Tuning a nanobody against a Duganella toxin

A histidine on a helix, with acidic and nonpolar neighbours, marks the binding site on this target, a type II toxin-antitoxin system RelE/ParE family toxin from Duganella. The binder is a nanobody, numbered sequentially along its chain. All structures and binding effects here are computed from models, not measured.

Target sequence: MTLPITFDPAATADVVDAVHWYEGQRKGLGARFYAEMTRVVKLAAAHPLRYPLTQSDIRRISLHRFPYSIYFRVEPKRLVVLAVFHARRNPSRLTP

Starting nanobody: QVQLVESGGGLVQPGGSLRLSCAASGFTISEVAIGWYRQAPGKQRELVARFLFGRPRGYADSVKGRFTISGDNAKNTVYLQMNSLKPEDTAVYYCNALLLNLTDPDGLKIYWGQGTQVTVSS

Folding the sequences together gives this model.
């Protein structure tokens, strides 16, 4: 069973920022980042409870070819992506 | 058909102002991510302002306080108001749109305008 996926506006901005950055580095690299990011989010939505909690109800899954992690929450009827952060970034936006 | 057309560039003296327009067709500006980039001769392309899903998102440090991004939904146009222009603002300015279907790994489409020249000199 695959949960419907929702991106928080802040997480969507994270994706856009990453795509913009990678496209600035090399044409087409933003599209490759985007493709892996969406595949990984779909994997999380299909197996939402397999991924470890980082705090409270927030879970994390990492990309393979890009140094980014996806932070998400599992709700009864959906998976909510909360952040898409570079691995060196402190996830301060996710803490109270 | 998706199209972005920039206009409003030109020659202006230091301290002057210009307003760039990015007229969009084939999508609604409030539903996509829009960016203004600039590229000076011999330099890498630089993101200067972002307009995400109908709202300003942020500015490059080099233009904060001088540049303002805005949108007109009725005209489906995003504007970049550039004040207090400096010689280092001289560049070709490009409008960019990211159309995202976040449920599809192939759902990112990237569109660029043709560019408009801004020259700041005496």
């Amino acid at each position: 069973m695959t949960l419907p996926i929702t991106f928080d506006p802040a997480a969507t901005a994270d994706v856009v920022d990453a795509v913009h950055w990678y496209e600035g580095q090399r044409k087409g690299l933003g599209a490759r980042f985007y493709a892996e990011m969406t595949r990984v989010v779909k994997l999380a939505a299909a197996h939402p409870l397999r991924y470890p909690l980082t705090q409270s109800d927030i879970r994390r899954i990492s990309l393979h070819r890009f140094p980014y992690s996806i932070y998400f929450r599992v709700e009864p009827k959906r998976l909510v992506v909360l952040a898409v952060f570079h691995a060196r970034r402190n996830p301060s936006r996710l803490t109270p | 058909q998706v199209q972005l057309v920039e206009s409003g560039g030109g020659l202006v003296q230091p301290g002057g102002s210009l307003r760039l327009s990015c007229a969009a067709s084939g999508f609604t500006i409030s539903e996509v991510a829009i960016g203004w980039y600039r590229q000076a001769p011999g330099k890498q392309r630089e993101l200067v302002a972002r307009f995400l899903f109908g709202r300003p998102r942020g500015y490059a440090d080099s233009v904060k306080g001088r540049f303002t991004i805005s949108g007109d939904n009725a005209k489906n146009t995003v504007y970049l108001q550039m004040n207090s222009l400096k010689p280092e603002d001289t560049a070709v300015y490009y409008c960019n749109a990211l159309l995202l279907n976040l449920t599809d790994p192939d759902g990112l489409k990237i569109y660029w305008g043709q560019g408009t020249q801004v020259t700041v000199s005496s």

At the start, the binder's framework meets the target's His20, CDR2 forms salt bridges with its Asp17, and CDR3 lies over its Val19, Ala31 and Tyr34. Each step makes replacements in the parent sequence, the best binder so far, and is compared with it.

1. Is Thr103Ile/Leu108Phe worth making? Not for binding, as little change is expected. In CDR3, Ile103 keeps threonine's backbone hydrogen bond to the target's Lys42 and adds contact with its Ile5. Phe108 covers the target's Val19, Ala31 and Tyr34, as leucine does. The extra nonpolar bulk brings no net gain, and the parent sequence stays.

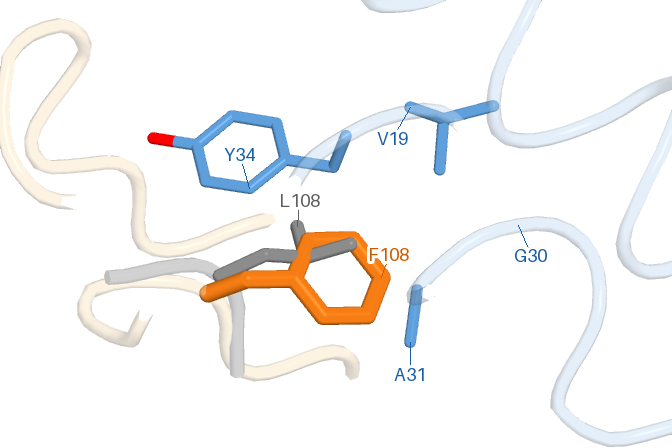
Leu108Phe beside the target's Val19, Gly30, Ala31 and Tyr34, with the old side chain gray, the new one orange and target residues blue. Dashes in these pictures mark polar contacts in a single prediction; some don't hold up in repeat predictions, and the text doesn't count them.

2. Can Gly107His be regarded as beneficial? No, it is predicted to be inconsequential. This CDR3 glycine only grazes the target's Tyr34, and histidine finds no lasting partner, so the added ring probably lies outside the interface. Glycine stays.

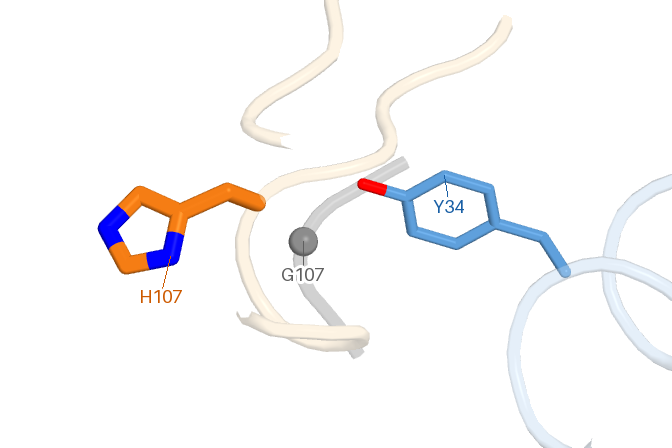
Gly107His near the target's Tyr34.

3. Does the binder attach better after Asp104Ile? Yes, it is predicted to attach better. In CDR3, aspartate brushes the target's Tyr34 and Thr38, and isoleucine only Tyr34, so direct contact does not explain the gain. Elsewhere, framework Tyr37 reaches the target's Glu23 and Gly24, binder Leu100 trades the target's Tyr34 for Val16, and binder Leu102 loses a backbone hydrogen bond to Tyr34. Removing the charge may let the loop settle differently. Asp104Ile joins the parent sequence.

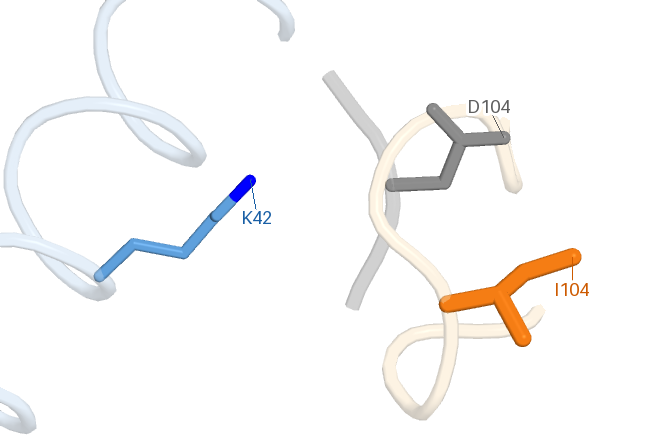
Asp104Ile with the target's Lys42.

4. True or false: Gly107Leu/Leu108Met would cost some binding. True, a loss is predicted. Leu107 makes no stable contact, while Met108 meets the target's Val19, Ala31 and Tyr34 as before. Framework Tyr37 loses touch with the target's Glu23. Flexible methionine may fit less snugly, but the two effects cannot be separated, and neither replacement is kept.

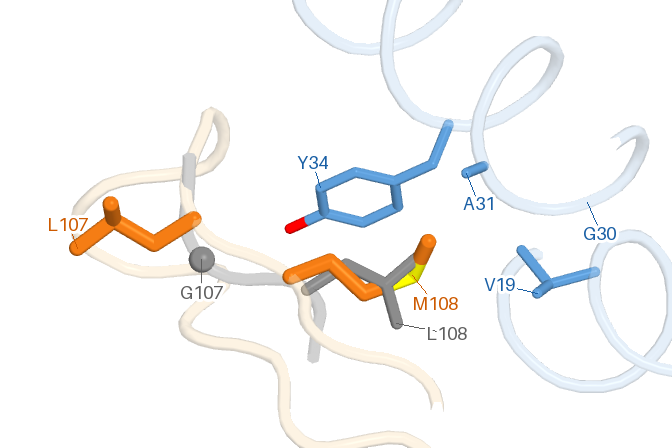
Gly107Leu/Leu108Met with the target's Val19, Gly30, Ala31 and Tyr34.

5. Would Leu102Met/Ile104Ala be worthwhile? Not for binding, which is expected to stay similar. In CDR3, Met102 retains leucine's contacts with the target's Phe7 and Tyr34 and exchanges Thr12 for Val15. Ala104 gains a backbone hydrogen bond to the target's Tyr34. The result suggests that isoleucine's bulk is not essential at 104. The parent sequence stands.

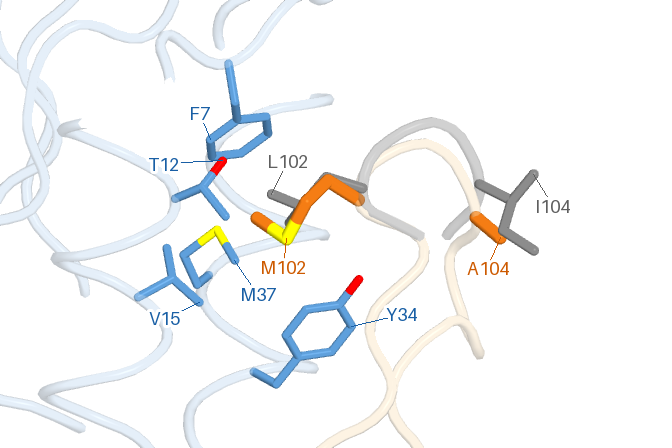
Leu102Met/Ile104Ala among the target's Phe7, Thr12, Val15, Tyr34 and Met37.

6. Can Leu108Phe alone be considered beneficial? No, it is predicted to be strongly detrimental. The ring adds the target's Gly30 to leucine's contacts, but framework Tyr37 loses the target's Glu23 and Gly24, and its hydrogen bond moves off the His20 backbone. A bulky ring may disturb the binder's seating, so leucine stays. Since phenylalanine is tolerated in step 1, with different residues at 103 and 104, the cost seems to depend on the surrounding loop.

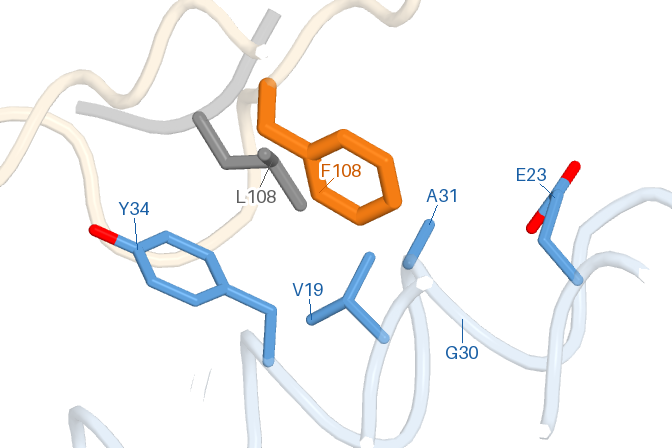
Leu108Phe against the target's Val19, Glu23, Gly30, Ala31 and Tyr34.

7. After Gly35Ser, does the binder hold the target better? No, it is predicted to hold less well. At this CDR1 position, glycine lightly touches the target's His20 and serine its Val16. Nearby Tyr37 in the binder loses its hydrogen bond to the target's His20 backbone, along with the Glu23 and Gly24 contacts. Even a small side chain may crowd this spot, and glycine is retained.

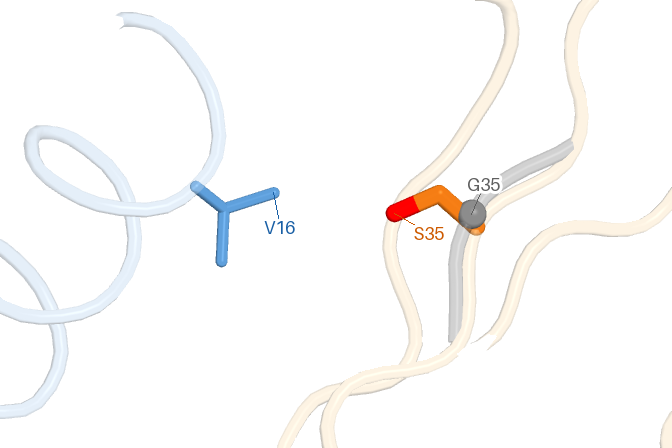
Gly35Ser near the target's Val16, with the old binder laid onto the new pose.

8. True or false: Leu98His would give up some binding. True, and the predicted loss is large. This CDR3 leucine rests against the target's Val19 and His20, whereas the histidine variant yields no reliable model of the complex. There are no new contacts to interpret, but a polar ring plausibly suits this central, nonpolar contact poorly. Leucine stays.

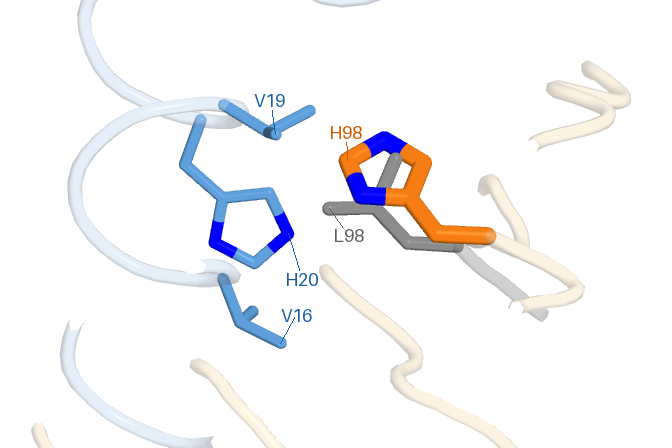
Leu98His with the target's Val16, Val19 and His20.

9. Is Arg50Trp worth making? Probably not, as binding is predicted to fall. In CDR2, arginine forms a salt bridge with the target's Asp17 and leans on its His20. Tryptophan keeps the His20 contact and offers Asp17 a neutral hydrogen bond, while binder Ile110 loses the target's Ala31. The rigid double ring may be too large here, and it is not adopted.

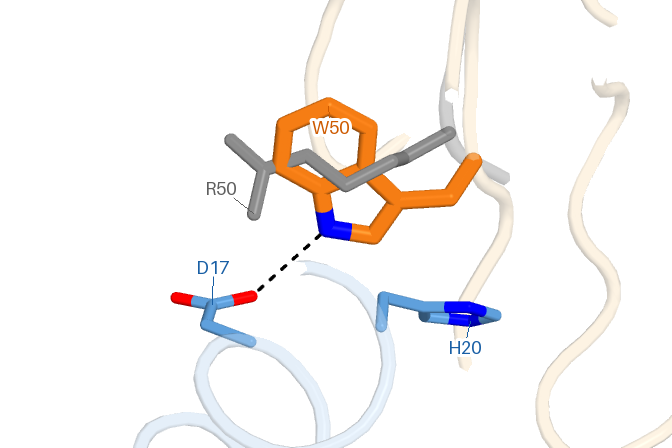
Arg50Trp beside the target's Asp17 and His20.

10. Can Ala33Ile/Ile110Phe be regarded as helpful? No, the pair is predicted to be very harmful. Ile33 in CDR1 meets the target's Val16 as alanine does, and Phe110 in CDR3 keeps the target's Glu23 but swaps Ala31 for Val19. Binder Phe53 loses the target's Thr12, and binder Leu98 its His20. Either enlargement could be pushing neighbours away, and both are dropped.

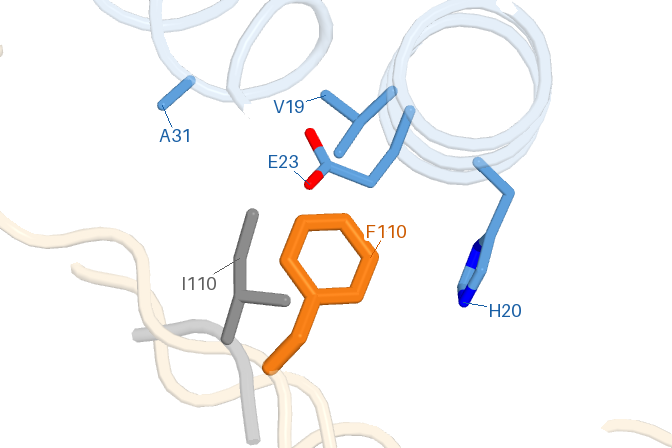
Ile110Phe with the target's Val19, His20, Glu23 and Ala31.

11. Does the binder attach better with Arg57Tyr/Leu108Val? No, it is expected to attach about as before. In CDR2, Tyr57 gives up arginine's salt bridge with the target's Asp17, instead contacting its Pro9, Ala10 and Ala13 and hydrogen bonding to the Ala10 backbone. The shorter Val108 no longer reaches the target's Val19, and the pose shifts. Gains and losses apparently balance, leaving the parent sequence unchanged.

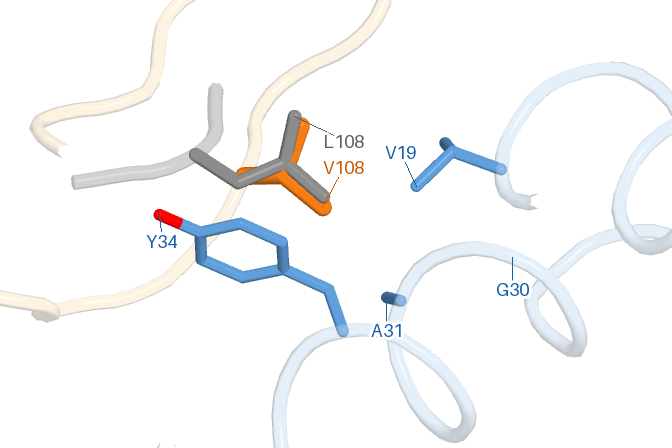
Leu108Val near the target's Val19, Gly30, Ala31 and Tyr34.

12. True or false: Pro105Asp would weaken binding. False, binding is predicted to be retained. This CDR3 proline skims the target's Tyr34, Thr38 and Lys42, while aspartate forms a salt bridge with Lys42. Exposed charge pairs often earn little because water competes for both partners, which may apply here. Proline stays.

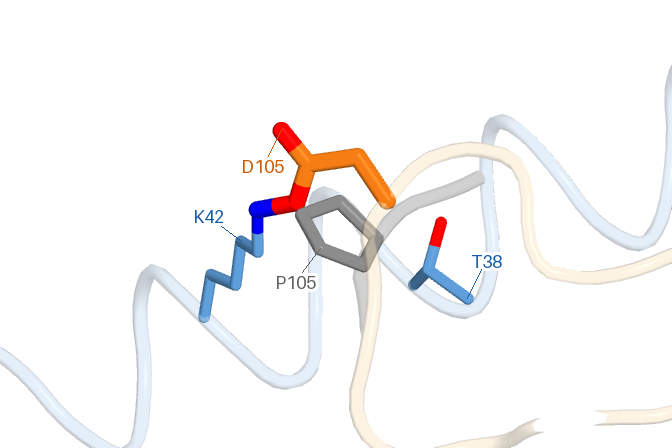
Pro105Asp beside the target's Thr38 and Lys42.

13. Would Pro105Val/Leu108Ser pay off? Probably not, since weaker binding is predicted. Val105 gains contact with the target's Ile5, Thr38 and Lys42, plus a backbone hydrogen bond to Lys42. Small, polar Ser108 keeps only the target's Tyr34, losing Val19 and Ala31. Uncovering that nonpolar patch is the likelier cost, though neither replacement is tested alone. Neither is kept.

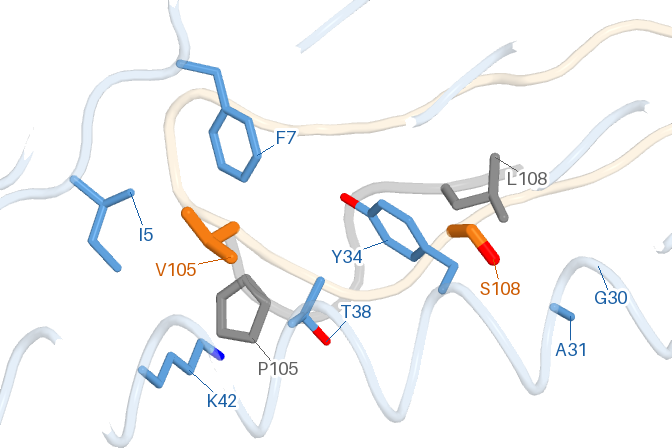
Pro105Val/Leu108Ser with the target's Ile5, Phe7, Gly30, Ala31, Tyr34, Thr38 and Lys42.

14. Can Arg50Asn be considered beneficial? Yes, it is predicted to be. Arginine's salt bridge goes, but asparagine hydrogen bonds to both Asp17 and His20 of the target and still lies against His20. The target's C-terminal tail also engages: its Leu94 meets binder Leu47, and its Thr95 hydrogen bonds with binder Tyr59 and Lys64. Given tryptophan's result, a compact polar residue seems to fit best and may leave room for the tail. Arg50Asn enters the parent sequence.

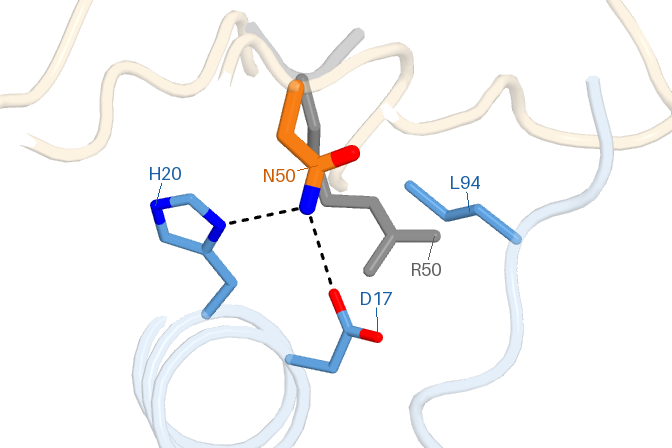
Arg50Asn with the target's Asp17, His20 and Leu94.

15. Does Ile110Lys make the binder attach better? No, it is predicted to attach far less well. Lysine forms a salt bridge with the target's Glu23 but loses isoleucine's contact with its Ala31. Framework Gln44 and Trp112 also lose the target's Gln25 and Lys27, respectively. The charge pair apparently cannot replace a branched nonpolar fit, so isoleucine stays.

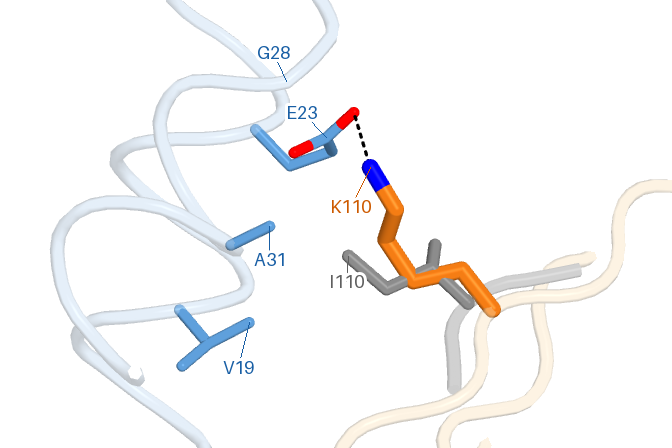
Ile110Lys near the target's Val19, Glu23, Gly28 and Ala31.

16. True or false: Pro105Leu would cost some binding. False, binding is expected to hold about level. Proline now touches only the target's Lys42, while leucine also reaches its Ile5, Phe7 and Thr38. These nonpolar contacts look suitable but give no clear gain alone, and the parent sequence is unchanged.

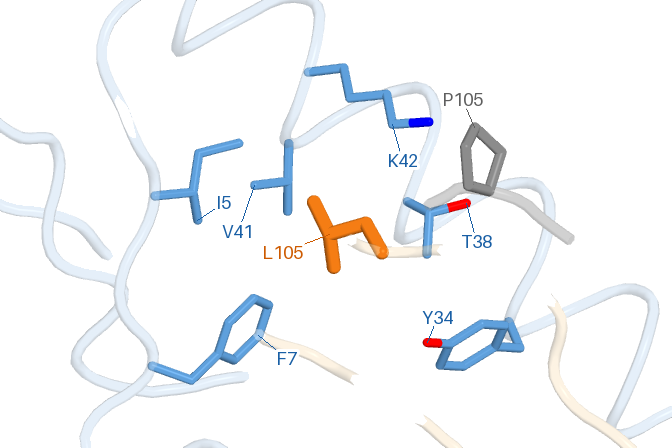
Pro105Leu with the target's Ile5, Phe7, Tyr34, Thr38, Val41 and Lys42, the old binder laid onto the new pose.

17. Is Leu108Ile worth making? Not by itself, as little change is expected. Isoleucine covers the target's Val19, Ala31 and Tyr34 just as leucine does, consistent with their matching size and nonpolar character. The parent sequence keeps leucine.

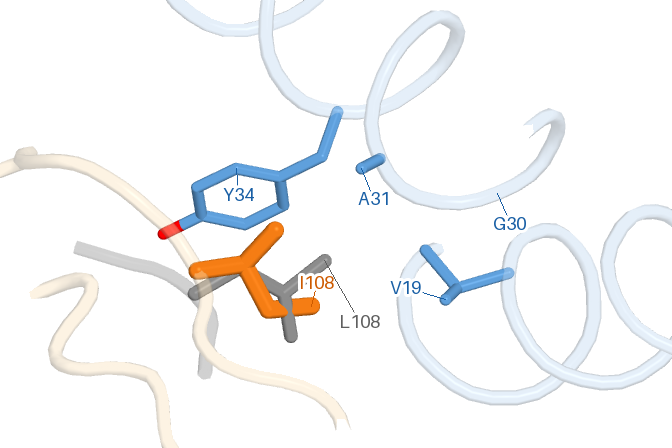
Leu108Ile against the target's Val19, Gly30, Ala31 and Tyr34.

18. Can Pro105Leu/Leu108Ile be regarded as beneficial? Yes, a benefit is predicted. Leu105 again reaches the target's Ile5, Phe7, Thr38 and Lys42, now adding a backbone hydrogen bond to Lys42. Ile108 preserves the contacts with the target's Val19, Ala31 and Tyr34. Neither helps clearly alone, so small effects may add up, or isoleucine may help position the loop. Both join the parent sequence.

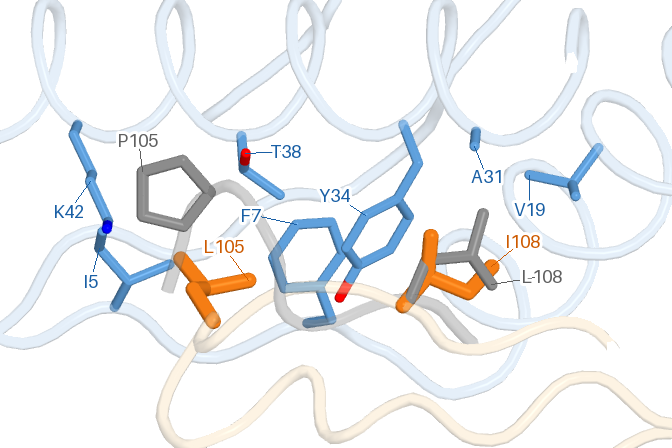
Pro105Leu/Leu108Ile with the target's Ile5, Phe7, Val19, Ala31, Tyr34, Thr38 and Lys42, the old binder laid onto the new pose.

19. Does the binder attach better after Tyr59Val/Leu102Phe? No, it is predicted to attach about as before. Phe102 adds the target's Val15 and Val16 to leucine's contacts with Phe7, Thr12 and Tyr34. In CDR2, Val59 lacks tyrosine's backbone hydrogen bond to the target's Thr95, and binder Leu47 and Lys64 lose contacts with the tail too. Broader packing may offset the looser tail, and the parent sequence stands.

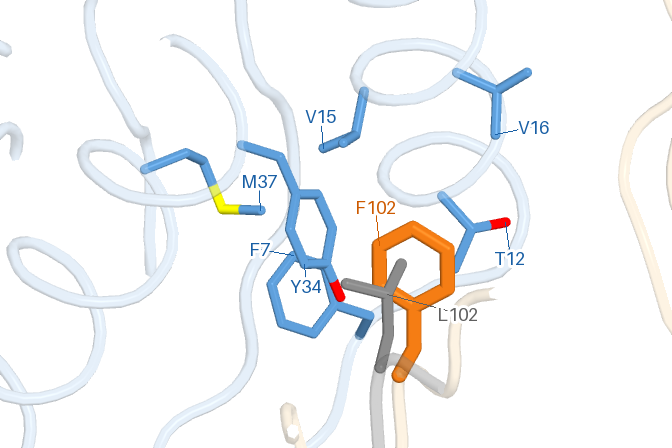
Leu102Phe among the target's Phe7, Thr12, Val15, Val16, Tyr34 and Met37.

The best design overall is that of step 18, carrying Arg50Asn/Asp104Ile/Pro105Leu/Leu108Ile. It is predicted to bind far better than the start, with a confidently modelled interface.

Final nanobody: QVQLVESGGGLVQPGGSLRLSCAASGFTISEVAIGWYRQAPGKQRELVANFLFGRPRGYADSVKGRFTISGDNAKNTVYLQMNSLKPEDTAVYYCNALLLNLTILDGIKIYWGQGTQVTVSS

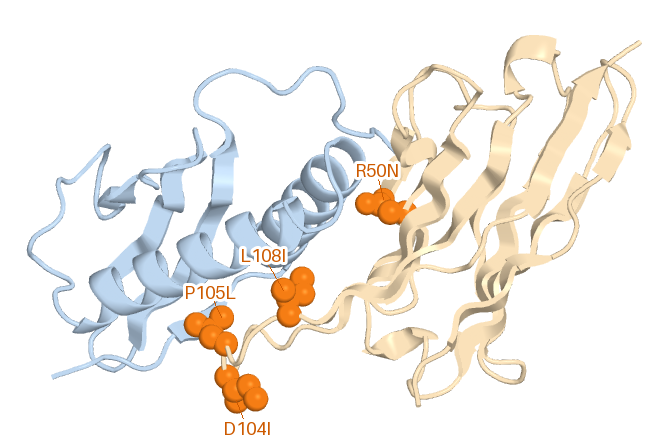
The final complex, with the target pale blue, the binder pale orange and side chains that differ from the start as orange spheres.

The predictions favor medium-sized aliphatic side chains along the target's helices: binder Leu98 against Val19 and His20, Ile108 over Val19, Ala31 and Tyr34, and Ile110 beside Glu23 and Ala31. Binder Leu105, paired with Ile108, extends this cover to the target's Ile5 and Phe7. Position 102 appears to accept several large nonpolar residues, and 104 does better with isoleucine than aspartate.

Around the target's Asp17 and His20, the models favor compact, polar Asn50 in the binder, with Tyr37 bonded to the His20 backbone and Gly35 left small. Binder Leu47, Tyr59 and Lys64 hold the target's tail. The predictions argue against polar or charged residues at binder positions 98 and 110, tryptophan at 50, and enlarging 33 and 110 together, and they make phenylalanine or serine at 108 a risk. New salt bridges at 105 and 110 bring no predicted gain.